How does a binder get a grip on a surface crowded with negative charge? The target is a DUF3107 family protein from Actinomycetota, possibly a single domain of it. At this site, glutamates and aspartates lie among hydrophobic side chains, across helix, strand and loop. Carboxylates are costly to strip of water, while nonpolar groups gain from being covered, and a binder has to reconcile the two.

The target sequence is MSDKLKAVIQLKGTSKEYTLEIENKSNFLEEIKIAIKENDIFEFSDDEGEYAIIGASISSIEFINPEGEKKAGF

The starting binder, a nanobody, is DVQLVESGGGSVQAGGSLRLSCAASGRTSRLRTVAWFRQAPGKEREFVVAIRLRIGSTSYADSVKGRFTISVDNAKDTVYLQMNSLKPEDTAVYYCAADTLYEADYSKARYWGLGTQVTVSS

Structure prediction before any mutation:
Amino acid sequence: MSDKLKAVIQLKGTSKEYTLEIENKSNFLEEIKIAIKENDIFEFSDDEGEYAIIGASISSIEFINPEGEKKAGF
Amino acid sequence: DVQLVESGGGSVQAGGSLRLSCAASGRTSRLRTVAWFRQAPGKEREFVVAIRLRIGSTSYADSVKGRFTISVDNAKDTVYLQMNSLKPEDTAVYYCAADTLYEADYSKARYWGLGTQVTVSS
Repeated sequence: MSDKLKAVIQLKGTSKEYTLEIENKSNFLEEIKIAIKENDIFEFSDDEGEYAIIGASISSIEFINPEGEKKAGF
Repeated sequence: DVQLVESGGGSVQAGGSLRLSCAASGRTSRLRTVAWFRQAPGKEREFVVAIRLRIGSTSYADSVKGRFTISVDNAKDTVYLQMNSLKPEDTAVYYCAADTLYEADYSKARYWGLGTQVTVSS
């Protein structure tokens, strides 16, 4: 299903993008901030493979909200 | 690779407590998530609790909130599940799961223990 919260990671100096499902925005950003602070790698996977990226190489993160979410009626 | 061994299961009367341990060995320094799942006879395996080790964030299933607590001893590469106010419906085999990858769905963890039985009698 494509109704999960997702993040798109773009790397510095390239148009390379990575898309992954995330639990929530704030915890994900905290994970990334700590990886950057500690000069660490961030490991994840998608349908095509597994990746290890250097936290400091991340230039931007875009969030994609789940599609099809319905608002409660009032 | 990583090996996970659960311990601490047993039989207890309703209202009692147990503490489960999940001991990790092997290449443990890159572990990023640890979760507990449980499976009762004839039921699907269900999520109980997880911790994201890098940030210390915890997530609990509604059915165990306020009764169960996950904690970590990094020096021993061990994760604990303290289970208080146990109910007959908590009876299950409890599994430890872990991964080095960031994964939003904890059930997709790559490393799993063999489980430890918890039996809660009324």

Numbering runs sequentially along each chain, with no antibody scheme, and all mutations are in the binder. Every structure and binding effect here is a computed estimate that only experiment could confirm.

What happens with R54V+L101N+Y102R? In CDR2, R54 forms salt bridges with target E31 and D40. In CDR3, L101 rests against target E43, F44 and E50, and Y102 lies among L20, I22, F28 and F42. The variant is predicted to bind far worse, and the start remains the running best. No reliable pose emerges. Losing charge pairing and hydrophobic cover together may be too much, but no single mutation can be blamed.

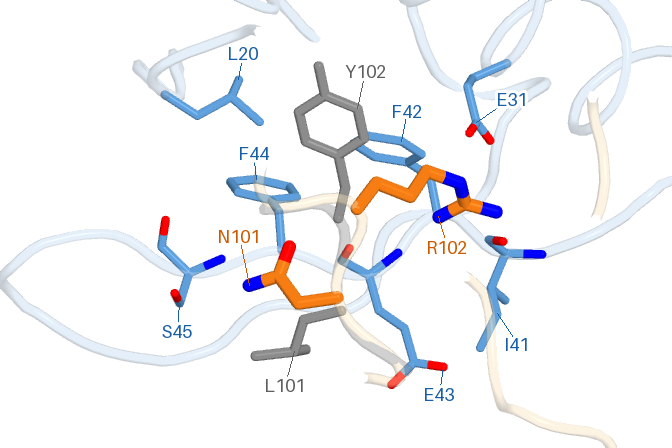
Y102R and L101N laid onto the earlier pose near target L20, F42, E43 and F44, with old side chains gray, new ones orange and target residues blue. These views use one predicted model apiece and draw its polar contacts as dashes; only those that persist from model to model count as bonds in the text.

And Y102H alone? Besides its hydrophobic contacts, the tyrosine hydrogen bonds to the target backbone at E23 and E43. The modelled interaction is about as strong as before, and the tyrosine stays. Histidine keeps F42 and the backbone pairing with E43 but gives up L20, I22 and F28. New salt bridges, from binder R52 to target E31 and from R54 to E38, may compensate.

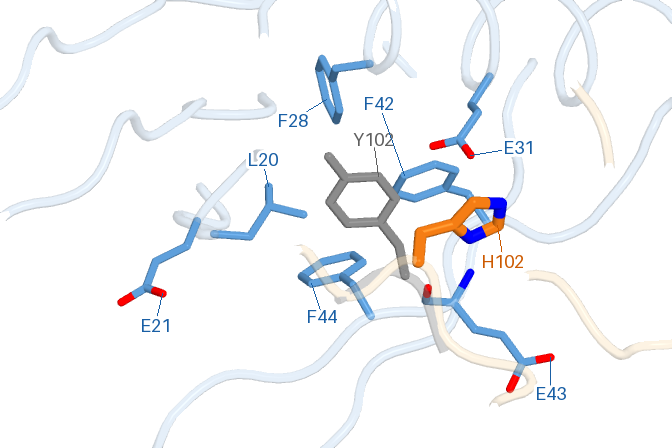
Y102H beside target L20, F28, E31, F42 and E43.

What about R30V+T100E+Y102M? R30, in CDR1, touches target I41 and pairs with E43, T100 grazes E43, and Y102 occupies its hydrophobic patch. The calculation strongly disfavors this variant. V30 has no lasting contact, E100 sits near E43, and M102 holds F42 but loses L20, I22 and F28. Since histidine sheds those same contacts harmlessly, a plausible cost is trading a positive charge near E43 for a negative one, though the mutations are not separated.

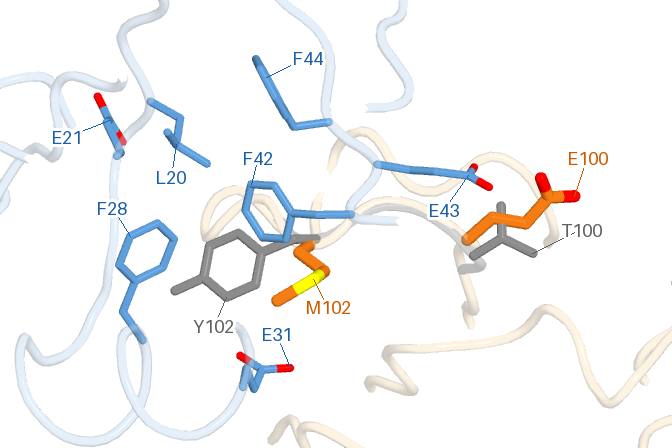
Y102M and T100E with target F28, F42, E43 and F44.

How does S57A fare? This CDR2 serine hydrogen bonds to target N27. Predicted binding is essentially unchanged, and the serine is retained. Alanine only brushes N27, so the bond seems to be worth little, perhaps because water can replace it.

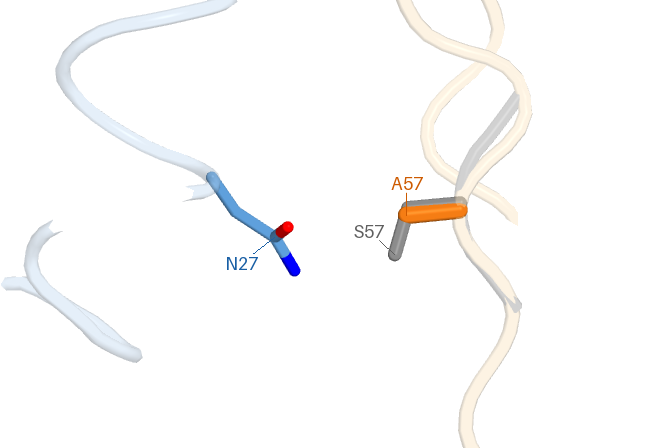
S57A next to target N27.

What does T33S do? T33, in CDR1, has no persistent contact with the target. The modelled interaction gets stronger, and this variant becomes the running best. Serine makes no steady contact either, so the contacts do not explain the gain. Removing a methyl group might change how the loop settles, but that is conjecture.

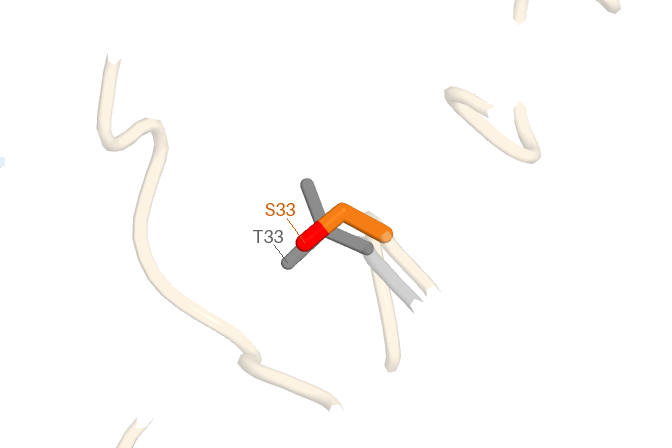
T33S, with no target residue close enough to be drawn.

Next door, what of R32Y? The arginine forms a salt bridge with target D40. The variant outperforms the running best in silico and replaces it, carrying S33 along. Tyrosine lies against target F42 and E43 and hydrogen bonds to the E43 backbone. Binder R54 also lets go of D40, while binder E103 no longer crowds the like charge of E21. Covering a phenylalanine and satisfying a backbone group probably repay more than exposed charge pairs do.

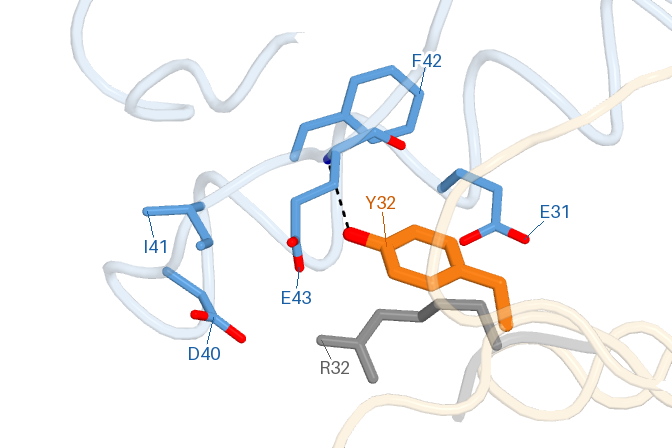
R32Y with target D40, I41, F42 and E43.

Where does L101Y lead? In the running best, the leucine touches target E43, F44, S45 and E50. The computed result is about level, so leucine stays. Tyrosine covers the same stretch except S45. Binder Y102 gains F44 and E103 bonds to S45, while R30 leaves I41. Either large side chain appears to serve here.

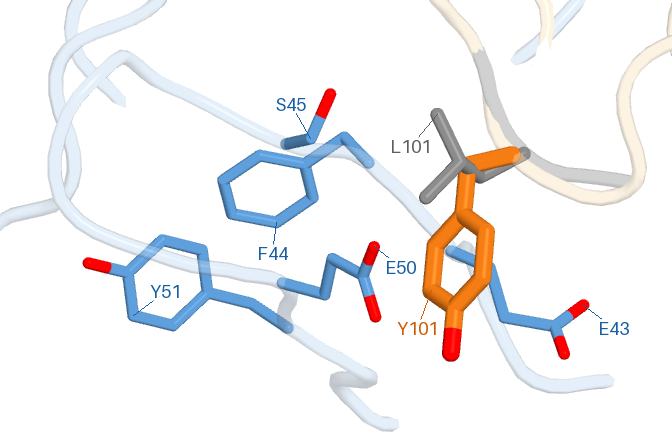
L101Y beside target E43, F44, S45 and E50.

What should we expect of A104K? This CDR3 alanine sits against target E21 and I22. The mutation is computed to be unfavorable and is dropped. Lysine extends to E23 but forms no salt bridge, and binder Y106 loses its packing against E23. The long chain probably disturbs a neighbor without earning anything from its charge.

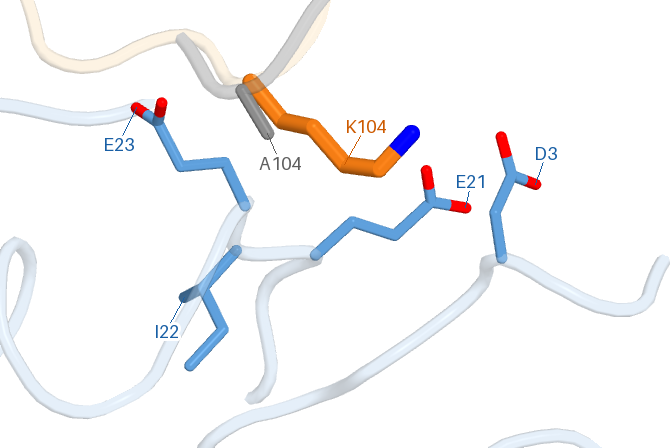
A104K near target E21, I22 and E23.

And the combination T100P+L101Y+A104K? T100 skims target E43, L101 spans E43 to S45 and E50, and A104 meets E21 and I22. This variant is predicted to bind worse and is set aside. Proline still only skims E43, and Y101 sits as it did alone. Binder Y102 gains a backbone hydrogen bond with S45, but Y106 again loses its packing against E23. The lysine is the likeliest cause, given its result alone.

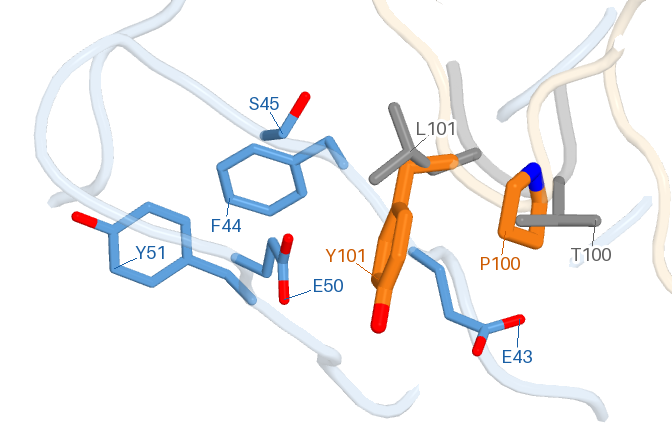
L101Y and T100P with target E43, F44, S45 and E50.

What does R54Y bring? The arginine now pairs with target E31, hydrogen bonds to its backbone and leans on I34. The variant badly underperforms in silico, so arginine stays. The model finds no dependable pose, leaving no new contacts to inspect. A neutral ring cannot reproduce the charge pairing with E31, which may help position CDR2 on the helix.

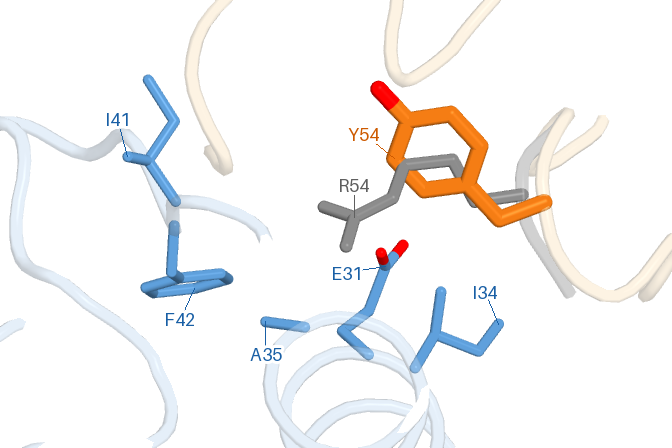
R54Y laid onto the earlier pose near target E31, I34 and A35.

How about Y32L? The tyrosine covers target F42 and E43 and bonds to the E43 backbone. The modelled interaction gets much weaker, and Y32 is kept. Leucine loses those contacts and merely grazes E31, while binder R54 switches from E31 to D40. Hydrophobicity alone is evidently insufficient, and the ring's reach and hydroxyl probably both matter.

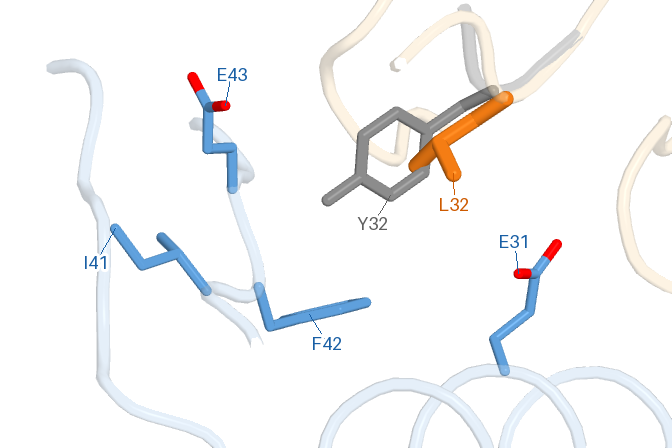
Y32L with target E31, F42 and E43.

What comes of R54P+T100N+L101F? R54 engages target E31 and I34, T100 lies just within reach of E43, and L101 covers the strand around F44. The set is computed to be highly unfavorable and is not kept. Proline touches E31 and I34 without a salt bridge, N100 stays marginal, and F101 sits much as tyrosine does. Binder R52 picks up E31, while R30 loses D40 and I41. Losing R54 is the leading suspect, although these mutations arrive together.

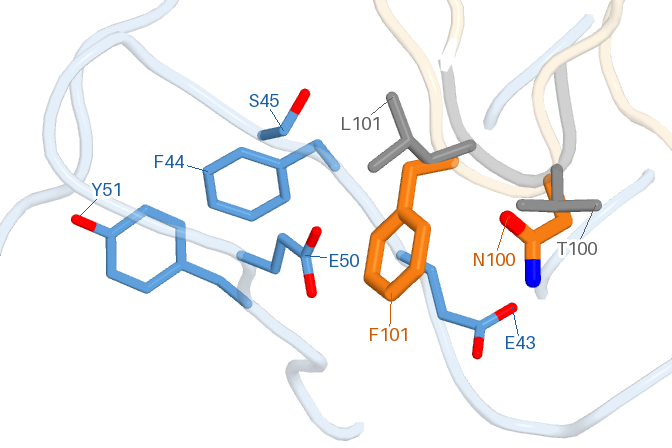
L101F and T100N beside target E43, F44, S45 and E50.

What about S57N, at the serine that bonds to target N27? The calculation shows no real preference, and serine remains. Asparagine preserves the hydrogen bond and adds some packing against N27. Taken with the alanine result, this suggests a tolerant position.

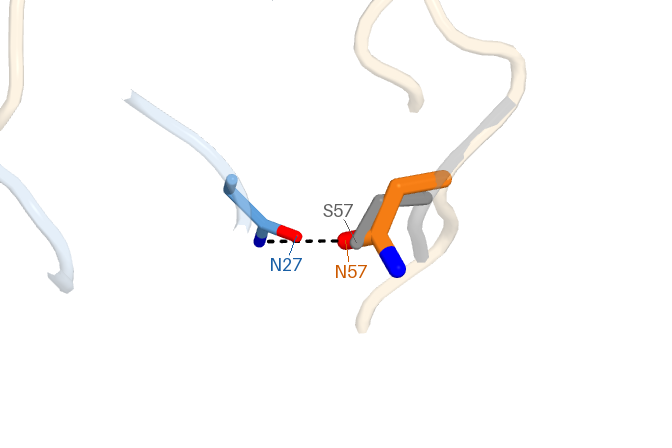
S57N next to target N27.

How does R54Y+E103Y+A104Y compare? R54 holds target E31 and I34, E103 has only slight contact with S45, and A104 adjoins E21 and I22. The variant is predicted to bind worse and is discarded, though it falls less far than R54Y alone. This time Y54 finds a pose along E31, I34, A35 and E38, with a hydrogen bond to N39. Y103 hardly engages, and Y104 reaches E23. The ring can evidently fit, but the added surface does not seem to replace what arginine supplies. Why the companion mutations soften the loss is unclear.

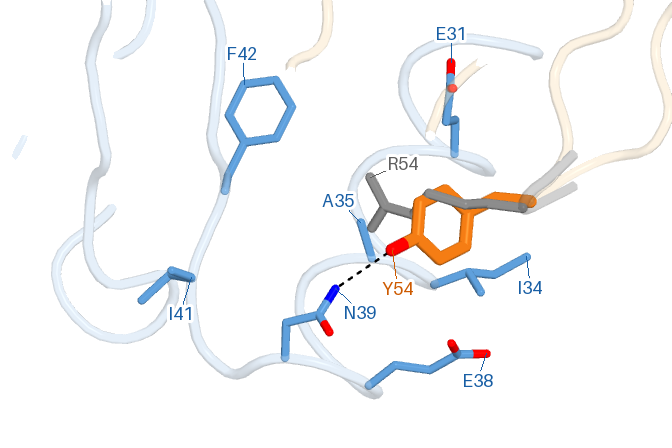
R54Y with target E31, I34, A35, E38 and N39.

What follows from T100P+L101Y+E103N? T100 and E103 make only glancing contact with target E43 and S45 respectively, and L101 lies over E43, F44, S45 and E50. The calculation favors this variant, and it becomes the running best. Y101 keeps the leucine's partners, and P100 stays peripheral. N103 hydrogen bonds to both the side chain and backbone of S45, while Y102 adds F44 and a backbone bond to S45. A neutral amide plausibly suits this acidic neighborhood better than a carboxylate, and proline may stiffen the loop, but only the trio is shown to help.

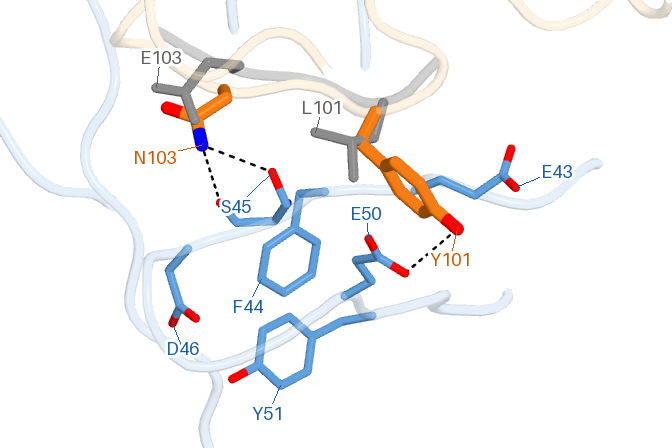
L101Y and E103N with target F44, S45, D46 and E50.

Where does S57N+Y101V+K108R land? S57 bonds to target N27, Y101 stretches from E43 to E50, and K108 forms a salt bridge with D47. The modelled interaction gets weaker, so the running best stands. N57 and R108 keep their partners, but valine loses S45 and E50, and binder N103 loses its bond to the S45 backbone. The short, branched valine is the probable cause, though it is not tested alone.

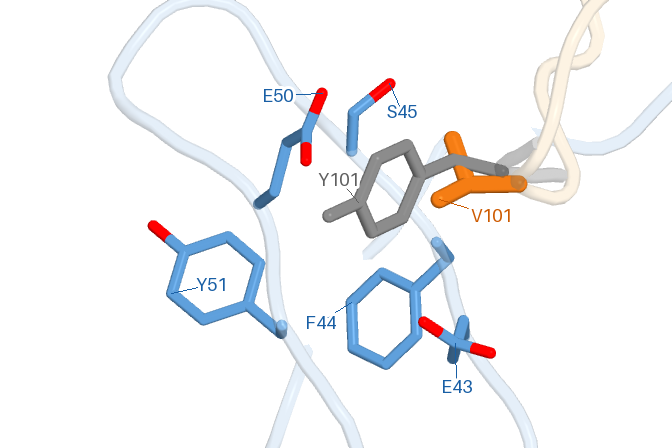
Y101V beside target E43, F44, S45 and E50.

What is the effect of I55A? This CDR2 isoleucine rests on the target helix at N27, E30 and E31. The variant underperforms in silico and is not adopted. Alanine retains only E30, and binder S57 loses its bond to N27. Since that bond looks dispensable, the lost packing is the likelier explanation.

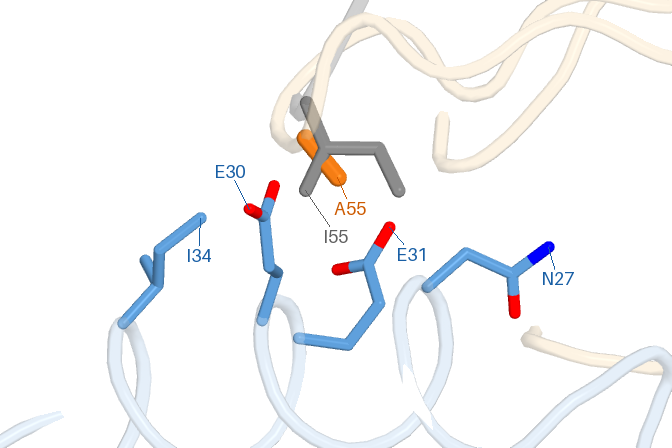
I55A with target N27, E30, E31 and I34.

The best design overall carries R32Y+T33S+T100P+L101Y+E103N. It is predicted to bind far better than the start, and its interface is modelled with confidence.

Its sequence is DVQLVESGGGSVQAGGSLRLSCAASGRTSRLYSVAWFRQAPGKEREFVVAIRLRIGSTSYADSVKGRFTISVDNAKDTVYLQMNSLKPEDTAVYYCAADPYYNADYSKARYWGLGTQVTVSS

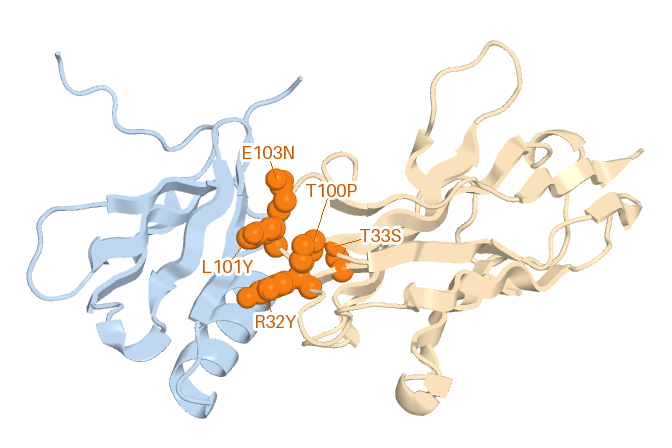
The final complex, with the target pale blue, the binder pale orange and side chains that differ from the start as orange spheres.

So what does this target want from a binder? The predictions favor covering the strand from target F42 to S45 and satisfying its backbone. That means tyrosine at binder position 32, a large side chain such as tyrosine or leucine at 101, and a ring at 102, where histidine matches tyrosine in the starting design. Asparagine at 103 and proline at 100 are favored together with Y101. On the helix, the predictions favor arginine at 54 against target E31 and a bulky nonpolar residue at 55. Binder R30, R52, K108 and R110 pair with surrounding acids, though none is tested alone. Position 57 is forgiving, and serine is preferred at 33 for reasons the contacts leave open.

The calculations argue against replacing R54, putting leucine at 32, shrinking 55 or putting lysine at 104. Less certainly, they argue against valine at 101 and a new carboxylate beside target E43. Even on so acidic a surface, positive charge appears to help only in particular places, and a well-placed aromatic ring can be worth more than a salt bridge.